Biochemist: The target is a phage tail protein from Staphylococcaceae: MAKQTRKITLLINDKEETFFSNFSPAKNIFKAQKLFSRLEAEPEKEMEVIEEILDFIAKDVYNAEFTKDDILEGIDSADFMEELQIQLMLVMTRDVEGLKKQALQAQQ

The starting nanobody, numbered sequentially along its chain, is: QVKLEESGGGLVQAGGSLRLSCAASGSRLIPPDMGWFRQAPGKEREFVADIRYVDGSTYYADSVKGRFTIYRDNYKNTVYLQMNSLKPEDTAVYYCNAYTLATMKNYWGQGTQVTVSS

Co-folded model of the target and the binder:
Amino acid sequence: MAKQTRKITLLINDKEETFFSNFSPAKNIFKAQKLFSRLEAEPEKEMEVIEEILDFIAKDVYNAEFTKDDILEGIDSADFMEELQIQLMLVMTRDVEGLKKQALQAQQ
Amino acid sequence: QVKLEESGGGLVQAGGSLRLSCAASGSRLIPPDMGWFRQAPGKEREFVADIRYVDGSTYYADSVKGRFTIYRDNYKNTVYLQMNSLKPEDTAVYYCNAYTLATMKNYWGQGTQVTVSS
Repeated sequence: MAKQTRKITLLINDKEETFFSNFSPAKNIFKAQKLFSRLEAEPEKEMEVIEEILDFIAKDVYNAEFTKDDILEGIDSADFMEELQIQLMLVMTRDVEGLKKQALQAQQ
Repeated sequence: QVKLEESGGGLVQAGGSLRLSCAASGSRLIPPDMGWFRQAPGKEREFVADIRYVDGSTYYADSVKGRFTIYRDNYKNTVYLQMNSLKPEDTAVYYCNAYTLATMKNYWGQGTQVTVSS
């Protein structure tokens, strides 16, 4: 089973720079899940949740290799919300198929 | 809550083709995994095809490899199953499935009937 690589590509000074997150402590899974849940459940607070997601990605996931402003400036606006969701997905699991299988078995 | 609606089922002759569609609604978040299962009368629901959102990778049951293609339309939050070279054995109710990380649960559509006559 191949695990997905946790990475993000940002346009910085007109060049694409790719950053990797090779280690993410388990506590990040819980924070990512809560942020995901709030995006779904709290649409009126979307901007506040986005700010928390940006801080989380920059500081906790990529160890401050870039700032949240680098994210805001380095991703096309049409792709921005999708990229945030992908980053949270990659923090929660690099094996979505495994989680899906477990949930299917529990729902039987 | 994610709501899934299938369409595109029907009656078709052996050797024919159908395209199933599944539109996801009721959630602003993208399901990280969507796919298709099927259930023939008197049998357990079985896996058909799956597509992973993050990298677009796909997986198929051995019985449909080379004949079925799953793909996603990012503009419509819709997943498709192109079914070619259909056989009577493919007759079943086809269910769209989505797994979401916001709830960590699987969601199912109501199903669409596919009937392949000889």

Structural biologist: Every structure and binding outcome here is a prediction, unsupported by any measurement.

Biochemist: The first candidate puts isoleucine in place of the binder's Ser27, which hydrogen-bonds to target Glu40, and leucine in place of Asp55, which rests against target Gln4. Tighter or looser binding?

Structural biologist: Far looser, by prediction, so the starting design remains our reference. No reliable binding arrangement emerges, leaving the cause unclear.

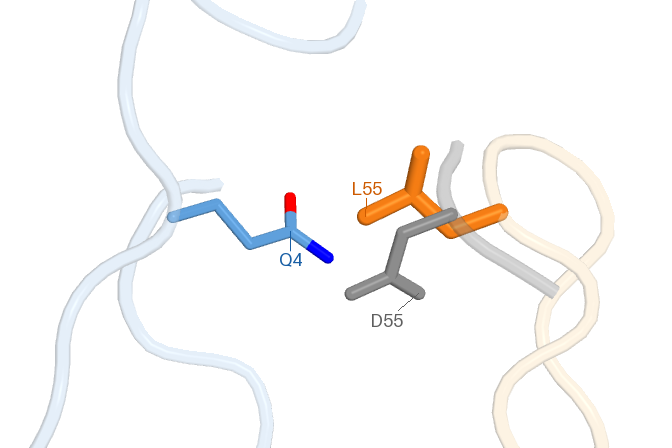
Leucine in place of Asp55 near target Gln4, with the old side chain gray, the new one orange and target residues blue. In every panel, a dashed line is a polar contact in that particular model; the text follows the consensus of the predictions, so the two can differ.

Biochemist: Next come serine in place of Gly26, threonine in place of Ile30 and glutamate in place of Asp55. On the target, Gly26 grazes Glu40, Ile30 meets Gln85 and Met89, and Asp55 meets Gln4. Does complementarity improve?

Structural biologist: No, predicted binding worsens sharply. The binder cannot be placed confidently, so contacts offer no explanation.

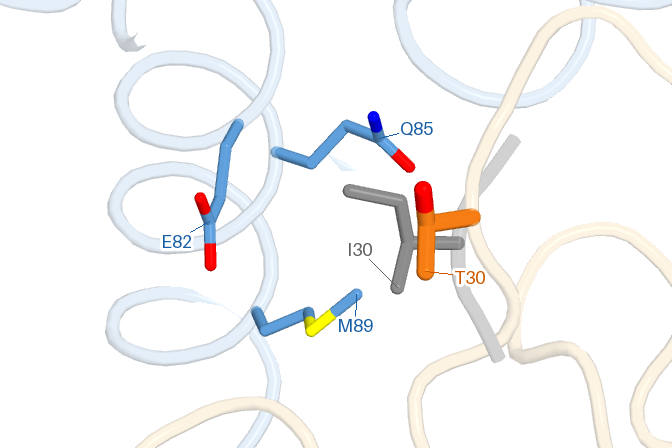
Threonine in place of Ile30, with target Glu82, Gln85 and Met89.

Biochemist: Take alanine in place of Asp33, leucine in place of Tyr99 and histidine in place of Asn106. On the target, Asp33 salt-bridges Lys100, Tyr99 contacts Leu99 and Ala103, and Asn106 hydrogen-bonds to Lys100's backbone. Is the target held more firmly?

Structural biologist: No, about as firmly in the prediction. The alanine grazes target Leu99, the leucine packs there, and the histidine meets target Gln102 and Ala103. New framework contacts may offset the lost bonds to Lys100.

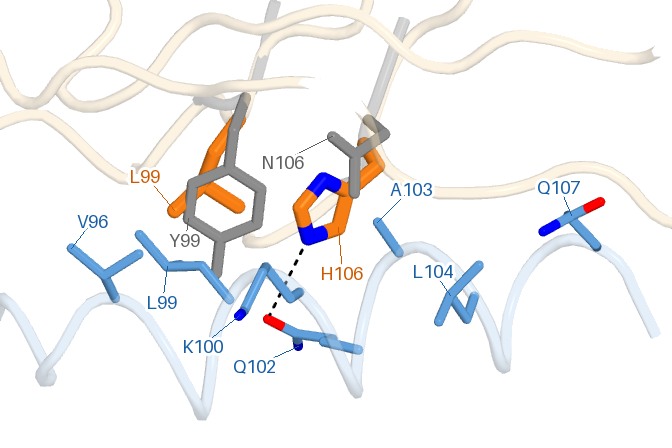
Histidine in place of Asn106 and leucine in place of Tyr99, with target Leu99, Lys100, Gln102 and Ala103.

Biochemist: With valine in place of Ser27 and glutamine in place of Asp55, which contact target Glu40 and Gln4 respectively, is the binder a weaker or stronger partner?

Structural biologist: Much weaker, the prediction suggests, with no dependable placement. Every candidate replacing Asp55 shares this fate, so aspartate may matter, though it never changes alone.

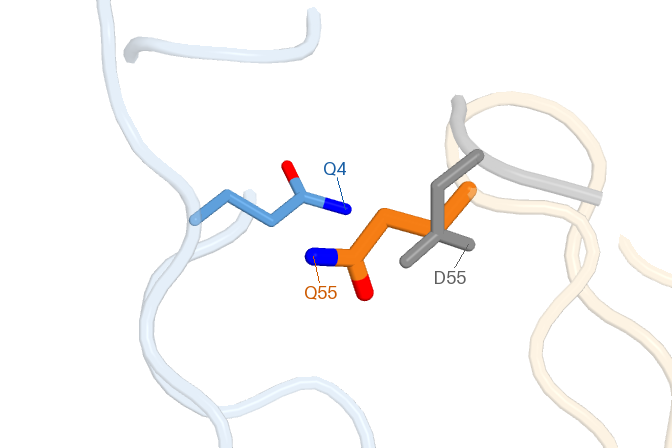
Glutamine in place of Asp55, with target Gln4.

Biochemist: How does the binder fare with leucine in place of Met104, which brushes target Gln33, Met92, Leu99 and Ala103, and aspartate in place of Asn106, which contacts target Lys100 and Leu104?

Structural biologist: About equally, as modelled. Leucine settles against Gln33, while aspartate only grazes Lys100. Closer packing may balance lost polar contacts.

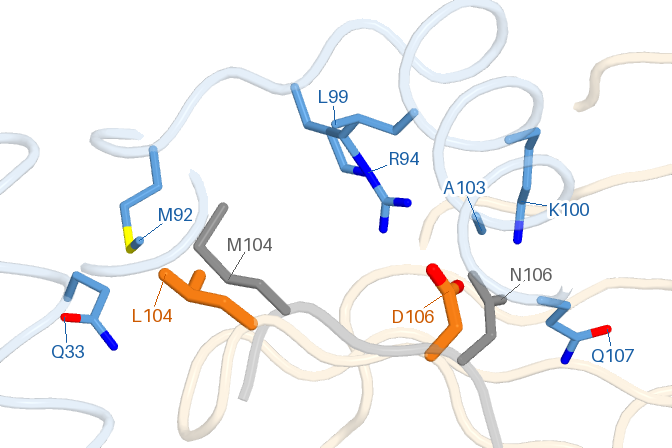
Aspartate in place of Asn106 and leucine in place of Met104, with target Gln33 and Lys100.

Biochemist: Classify isoleucine in place of Val54, a CDR2 residue lying against target Met89: enhancing, neutral or detrimental?

Structural biologist: Enhancing for predicted affinity, and this becomes the reference. Isoleucine reaches target Gln4, Ile86 and Leu90. Its extra carbon probably fits that largely hydrophobic patch better.

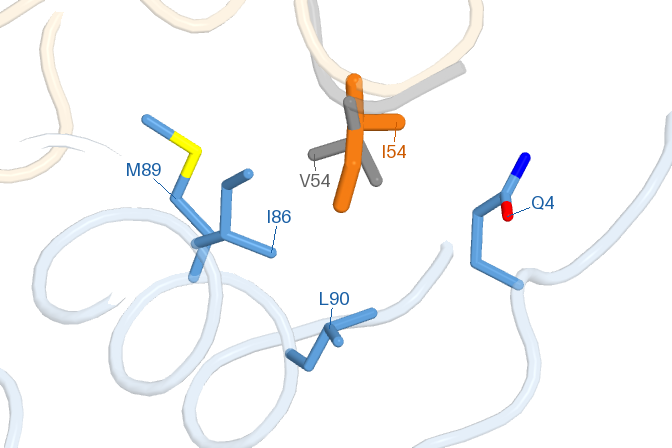
Isoleucine in place of Val54, with target Gln4, Ile86, Met89 and Leu90.

Biochemist: Now tyrosine in place of Leu29, methionine in place of Lys105 and histidine in place of Asn106. On the target, Leu29 nestles among Phe36, Leu39, Glu40 and Gln85, Lys105 grazes Gln107, and Asn106 hydrogen-bonds with Lys100 and Gln107. Tighter or looser?

Structural biologist: Looser, as computed. Tyrosine keeps leucine's neighbors, methionine has no lasting contact, and histidine bonds to target Leu99's backbone instead. Binder Ile30 stops packing against Gln85, perhaps crowded by tyrosine, but no swap is isolated.

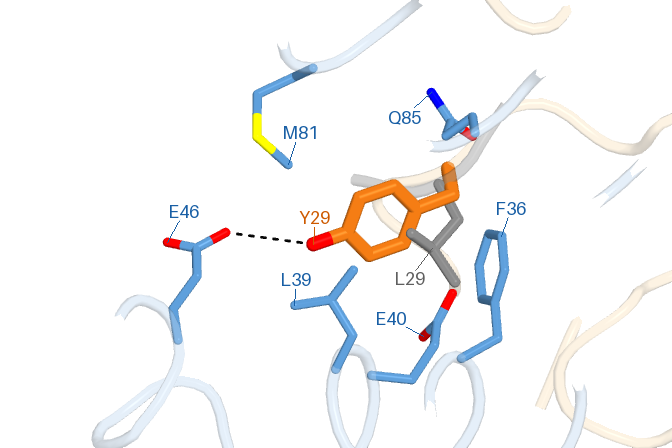
Tyrosine in place of Leu29, with target Phe36, Leu39, Glu40 and Gln85.

Biochemist: Consider valine in place of Ile30, asparagine in place of Ile54 and glycine in place of Asn106. The originals touch the target at Gln85, around Ile86 and around Lys100, respectively. Does the interface fit better?

Structural biologist: No, modelled binding is far worse, with no trustworthy pose. Trimming two side chains and making a hydrophobic one polar may cost too much packing.

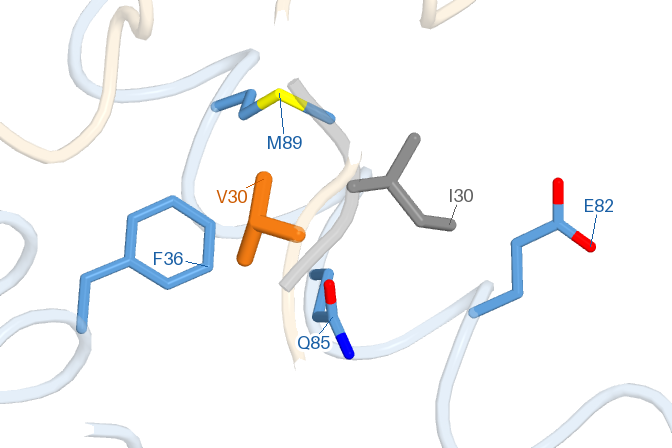
Valine in place of Ile30, with target Phe36, Glu82, Gln85 and Met89.

Biochemist: I'm curious about leucine in place of Ser27, histidine in place of Leu29 and arginine in place of Asn106, whose target partners include Glu40, Phe36 and Lys100, respectively. Is the target bound more firmly?

Structural biologist: No, far less firmly by prediction, and no convincing complex forms. Histidine may be too polar beside Phe36, or arginine unwelcome near Lys100, but both are guesses.

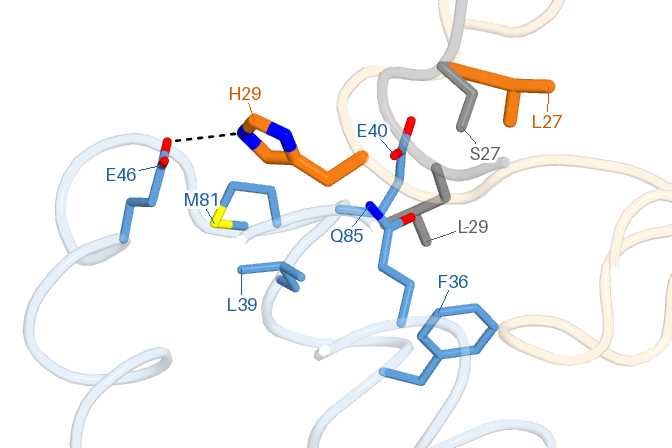
Histidine in place of Leu29 and leucine in place of Ser27, with target Phe36, Leu39 and Glu40.

Biochemist: Binder Ile30 both packs against target Gln85 and bonds to it through the backbone. Does phenylalanine in place of Ile30 make a weaker or stronger partner?

Structural biologist: Weaker, it appears from the prediction. The backbone bond survives but the packing goes, suggesting the ring fits less well than isoleucine.

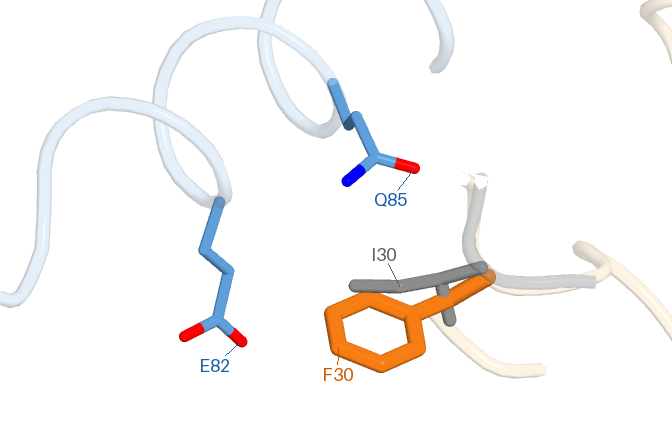
Phenylalanine in place of Ile30, with target Glu82 and Gln85.

Biochemist: How does tyrosine in place of Pro32, which lies against target Met89 and Val96, compare with the reference?

Structural biologist: It is predicted to fare worse. The binder shifts, tyrosine hydrogen-bonds to target Glu40, and binder Arg28 loses its salt bridge to target Glu46. In this sequence, accommodating the ring seems to disturb CDR1.

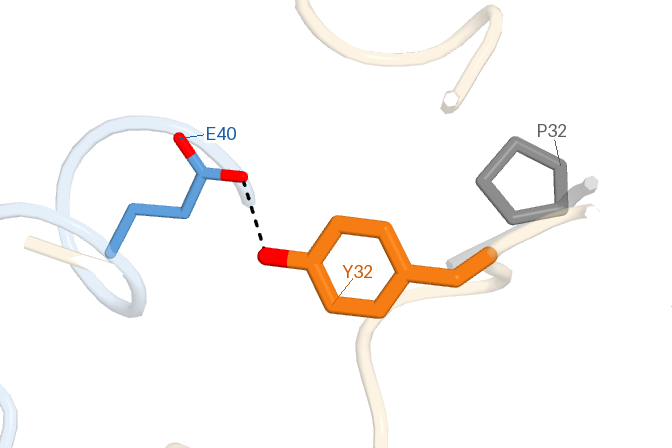
Tyrosine in place of Pro32, with target Glu40 and the old binder laid onto the new pose.

Biochemist: Is glutamine in place of Lys105, which only skims target Gln107, enhancing, neutral or detrimental?

Structural biologist: Neutral for computed affinity, so it is not kept. Glutamine just brushes target Ala103 and Gln107, so the position probably contributes little.

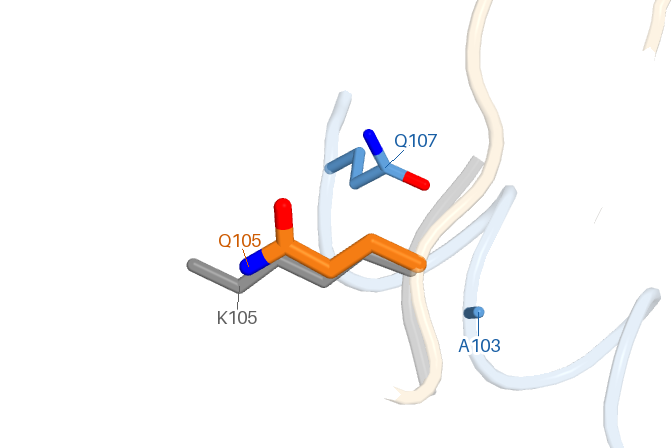
Glutamine in place of Lys105, with target Ala103 and Gln107.

Biochemist: Next are methionine in place of Tyr53, tyrosine in place of Leu101 and valine in place of Met104. On the target, Tyr53 hydrogen-bonds to Glu82 and covers Ile86 and Met89, Leu101 meets Phe36, Met89 and Met92, and Met104 meets Gln33 and Leu99. Tighter or looser?

Structural biologist: Looser, by prediction. Methionine touches target Glu82 and Gln85 without the hydrogen bond, tyrosine meets Met89 and Val96, and valine meets Ala103. Lost hydrophobic packing may contribute, though the swaps cannot be separated.

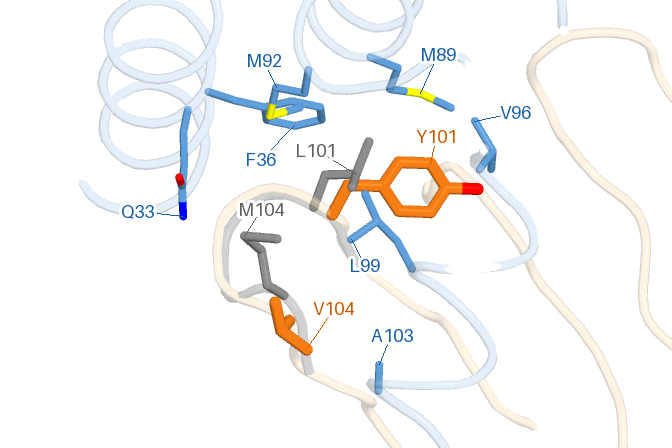
Tyrosine in place of Leu101 and valine in place of Met104, with target Phe36, Met89, Val96 and Ala103.

Biochemist: Take tyrosine in place of Pro32, leucine in place of Met104 and tyrosine in place of Asn106. On the target, Pro32 touches Met89 and Val96, Met104 touches Gln33 and Leu99, and Asn106 touches Lys100, Leu104 and Gln107. Does complementarity improve?

Structural biologist: Yes, predicted binding improves greatly, making this the reference. Tyr32 now keeps proline's partners, and the leucine retains Gln33. Tyr106 lies across target Lys100, Ala103 and Leu104, keeping its backbone bond to Gln107. That helical surface plausibly suits a broad ring, but credit belongs to the combination, especially since Tyr32 alone fares worse.

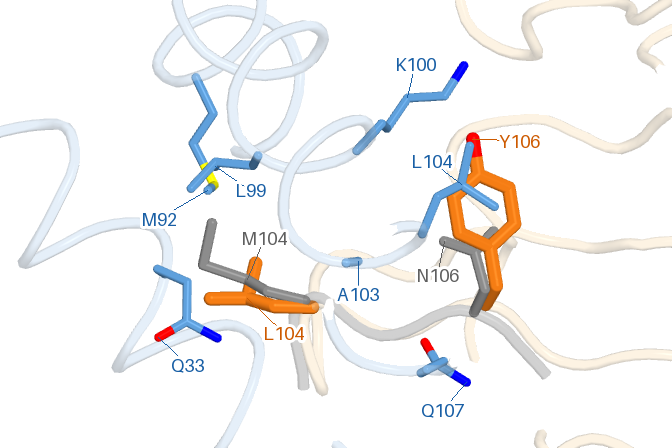
Tyrosine in place of Asn106 and leucine in place of Met104, with target Gln33, Lys100, Ala103 and Leu104.

Biochemist: I'd like your view on phenylalanine in place of Ser27, which hydrogen-bonds to target Glu40, with glycine in place of Asp33, which salt-bridges target Lys100. Is the target held more firmly?

Structural biologist: Yes, more firmly as modelled, and both swaps join the reference. Neither new residue touches the target steadily, but binder Arg28 gains a bond to Glu40's backbone, Leu29 regains target Gln85, and Tyr32 hydrogen-bonds to target Thr93. The benefit may come indirectly, through CDR1 settling differently.

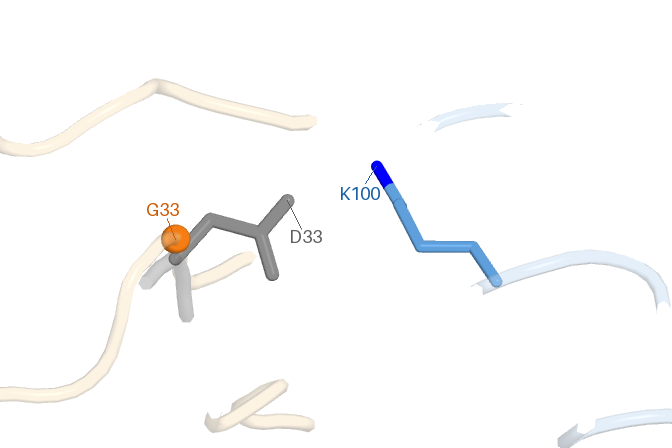
Glycine in place of Asp33, with target Lys100.

Biochemist: Does phenylalanine in place of Leu29, amid target Phe36, Leu39, Glu40 and Gln85, give a weaker or stronger partner?

Structural biologist: Much weaker, the prediction indicates. The ring keeps those neighbors, but binder Tyr32 loses its hold on target Thr93. Extra bulk may displace the loop.

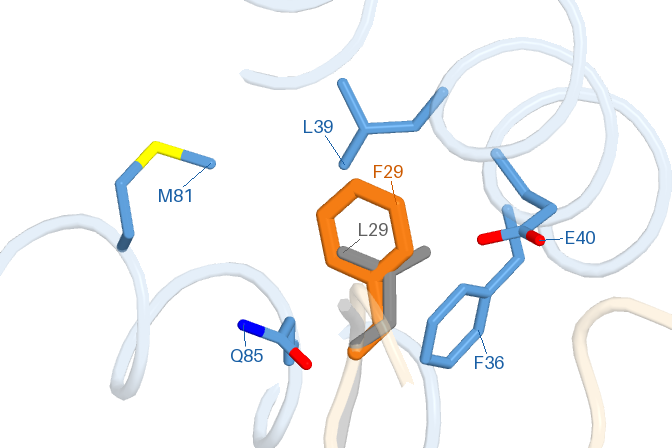
Phenylalanine in place of Leu29, with target Phe36, Leu39, Glu40 and Gln85.

Biochemist: Now glutamine in place of Arg52, phenylalanine in place of Leu101 and glutamine in place of Ala102. On the target, Arg52 hydrogen-bonds to Gln4 and Thr93, Leu101 sits among Phe36, Met89, Met92 and Val96, and Ala102 meets Phe36 and Glu40. How does this fare?

Structural biologist: Far worse, as computed. Gln52 merely grazes target Val96 and Lys100, while Phe101 meets target Met92 and Leu99. Gln102 hydrogen-bonds to target Ser37 and Gln33's backbone, apparently too little to repay the lost bonds and packing.

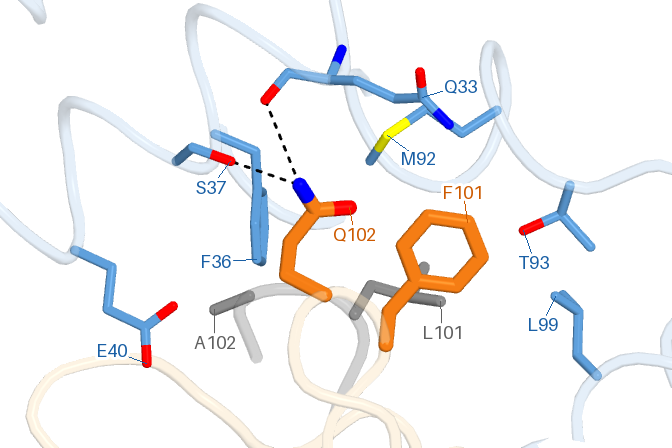
Phenylalanine in place of Leu101 and glutamine in place of Ala102, with target Gln33, Phe36, Ser37 and Met92.

Biochemist: Classify leucine in place of Arg28 with histidine in place of Tyr32. On the target, Arg28 salt-bridges Glu46 and bonds to the Leu39 and Glu40 backbones, while Tyr32 contacts Met89, Thr93 and Val96.

Structural biologist: Strongly detrimental to predicted affinity. Leucine only rests against Glu40, and histidine scarcely reaches Met89 and Thr93. Two CDR1 anchors probably give way together.

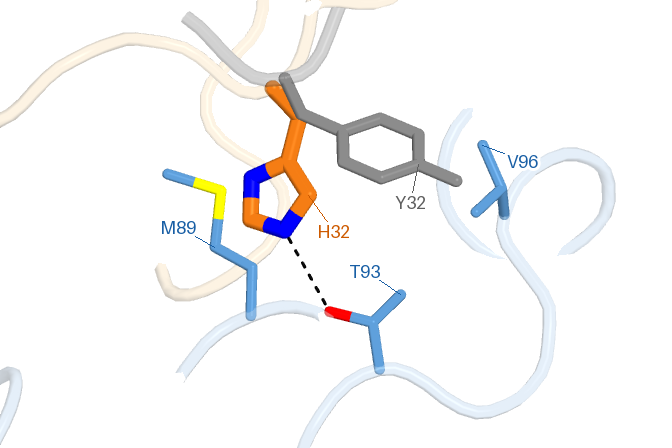
Histidine in place of Tyr32, with target Met89, Thr93 and Val96.

Biochemist: Tighter or looser with tyrosine in place of Arg28, the partner of target Glu46, and asparagine in place of Leu29, which contacts target Phe36, Leu39, Glu40 and Gln85?

Structural biologist: Far looser in the prediction. Tyrosine leans on Leu39 and Glu40 but cannot form the salt bridge, and asparagine retains only Phe36. Losing both charge pairing and hydrophobic packing is the likely cause.

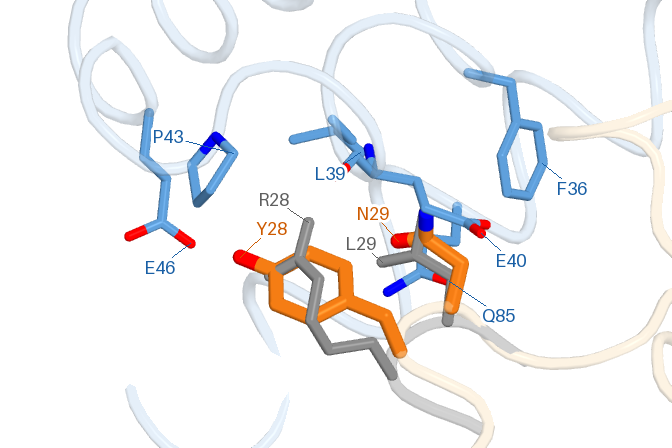
Asparagine in place of Leu29 and tyrosine in place of Arg28, with target Phe36, Leu39, Glu40 and Glu46.

Biochemist: Which design is best overall?

Structural biologist: The one carrying Phe27, Tyr32, Gly33, Ile54, Leu104 and Tyr106, with a confidently modelled interface and far better predicted binding than the start: QVKLEESGGGLVQAGGSLRLSCAASGFRLIPYGMGWFRQAPGKEREFVADIRYIDGSTYYADSVKGRFTIYRDNYKNTVYLQMNSLKPEDTAVYYCNAYTLATLKYYWGQGTQVTVSS

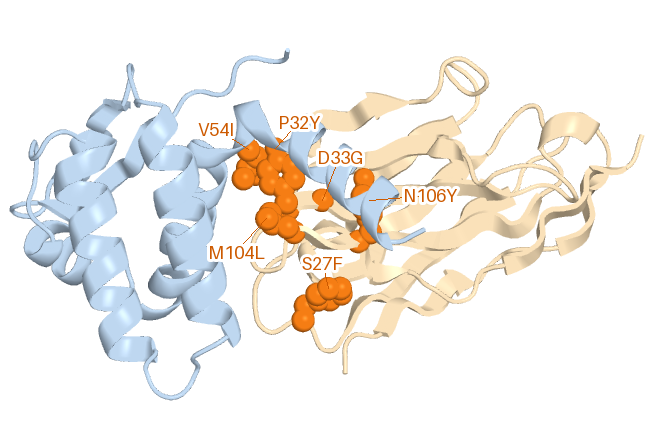
The final complex, with the target pale blue, the binder pale orange and side chains that differ from the start as orange spheres.

Biochemist: What does this target want from a binder?

Structural biologist: The predictions favor aliphatic side chains against its helices: binder Leu29 and Leu101 around target Phe36, and Ile30 and Ile54 around target Met89. They favor tyrosine at binder position 53, by target Glu82, and, together with leucine at 104, tyrosines at 32 and 106, by target Thr93 and Ala103. The favored polar contacts join binder Arg28 to target Glu46, Asp50 to target Lys100, and Arg52 to target Gln4 and Thr93.

Binder position 105 seems tolerant, and the polar bonds from 27 and 33 can be dispensable. The predictions disfavor phenylalanine at 29 or 30, and tyrosine introduced alone at 32. Less certainly, because those swaps come in groups, they disfavor polar residues at 29, rings at 101, and replacing Arg28 or Asp55.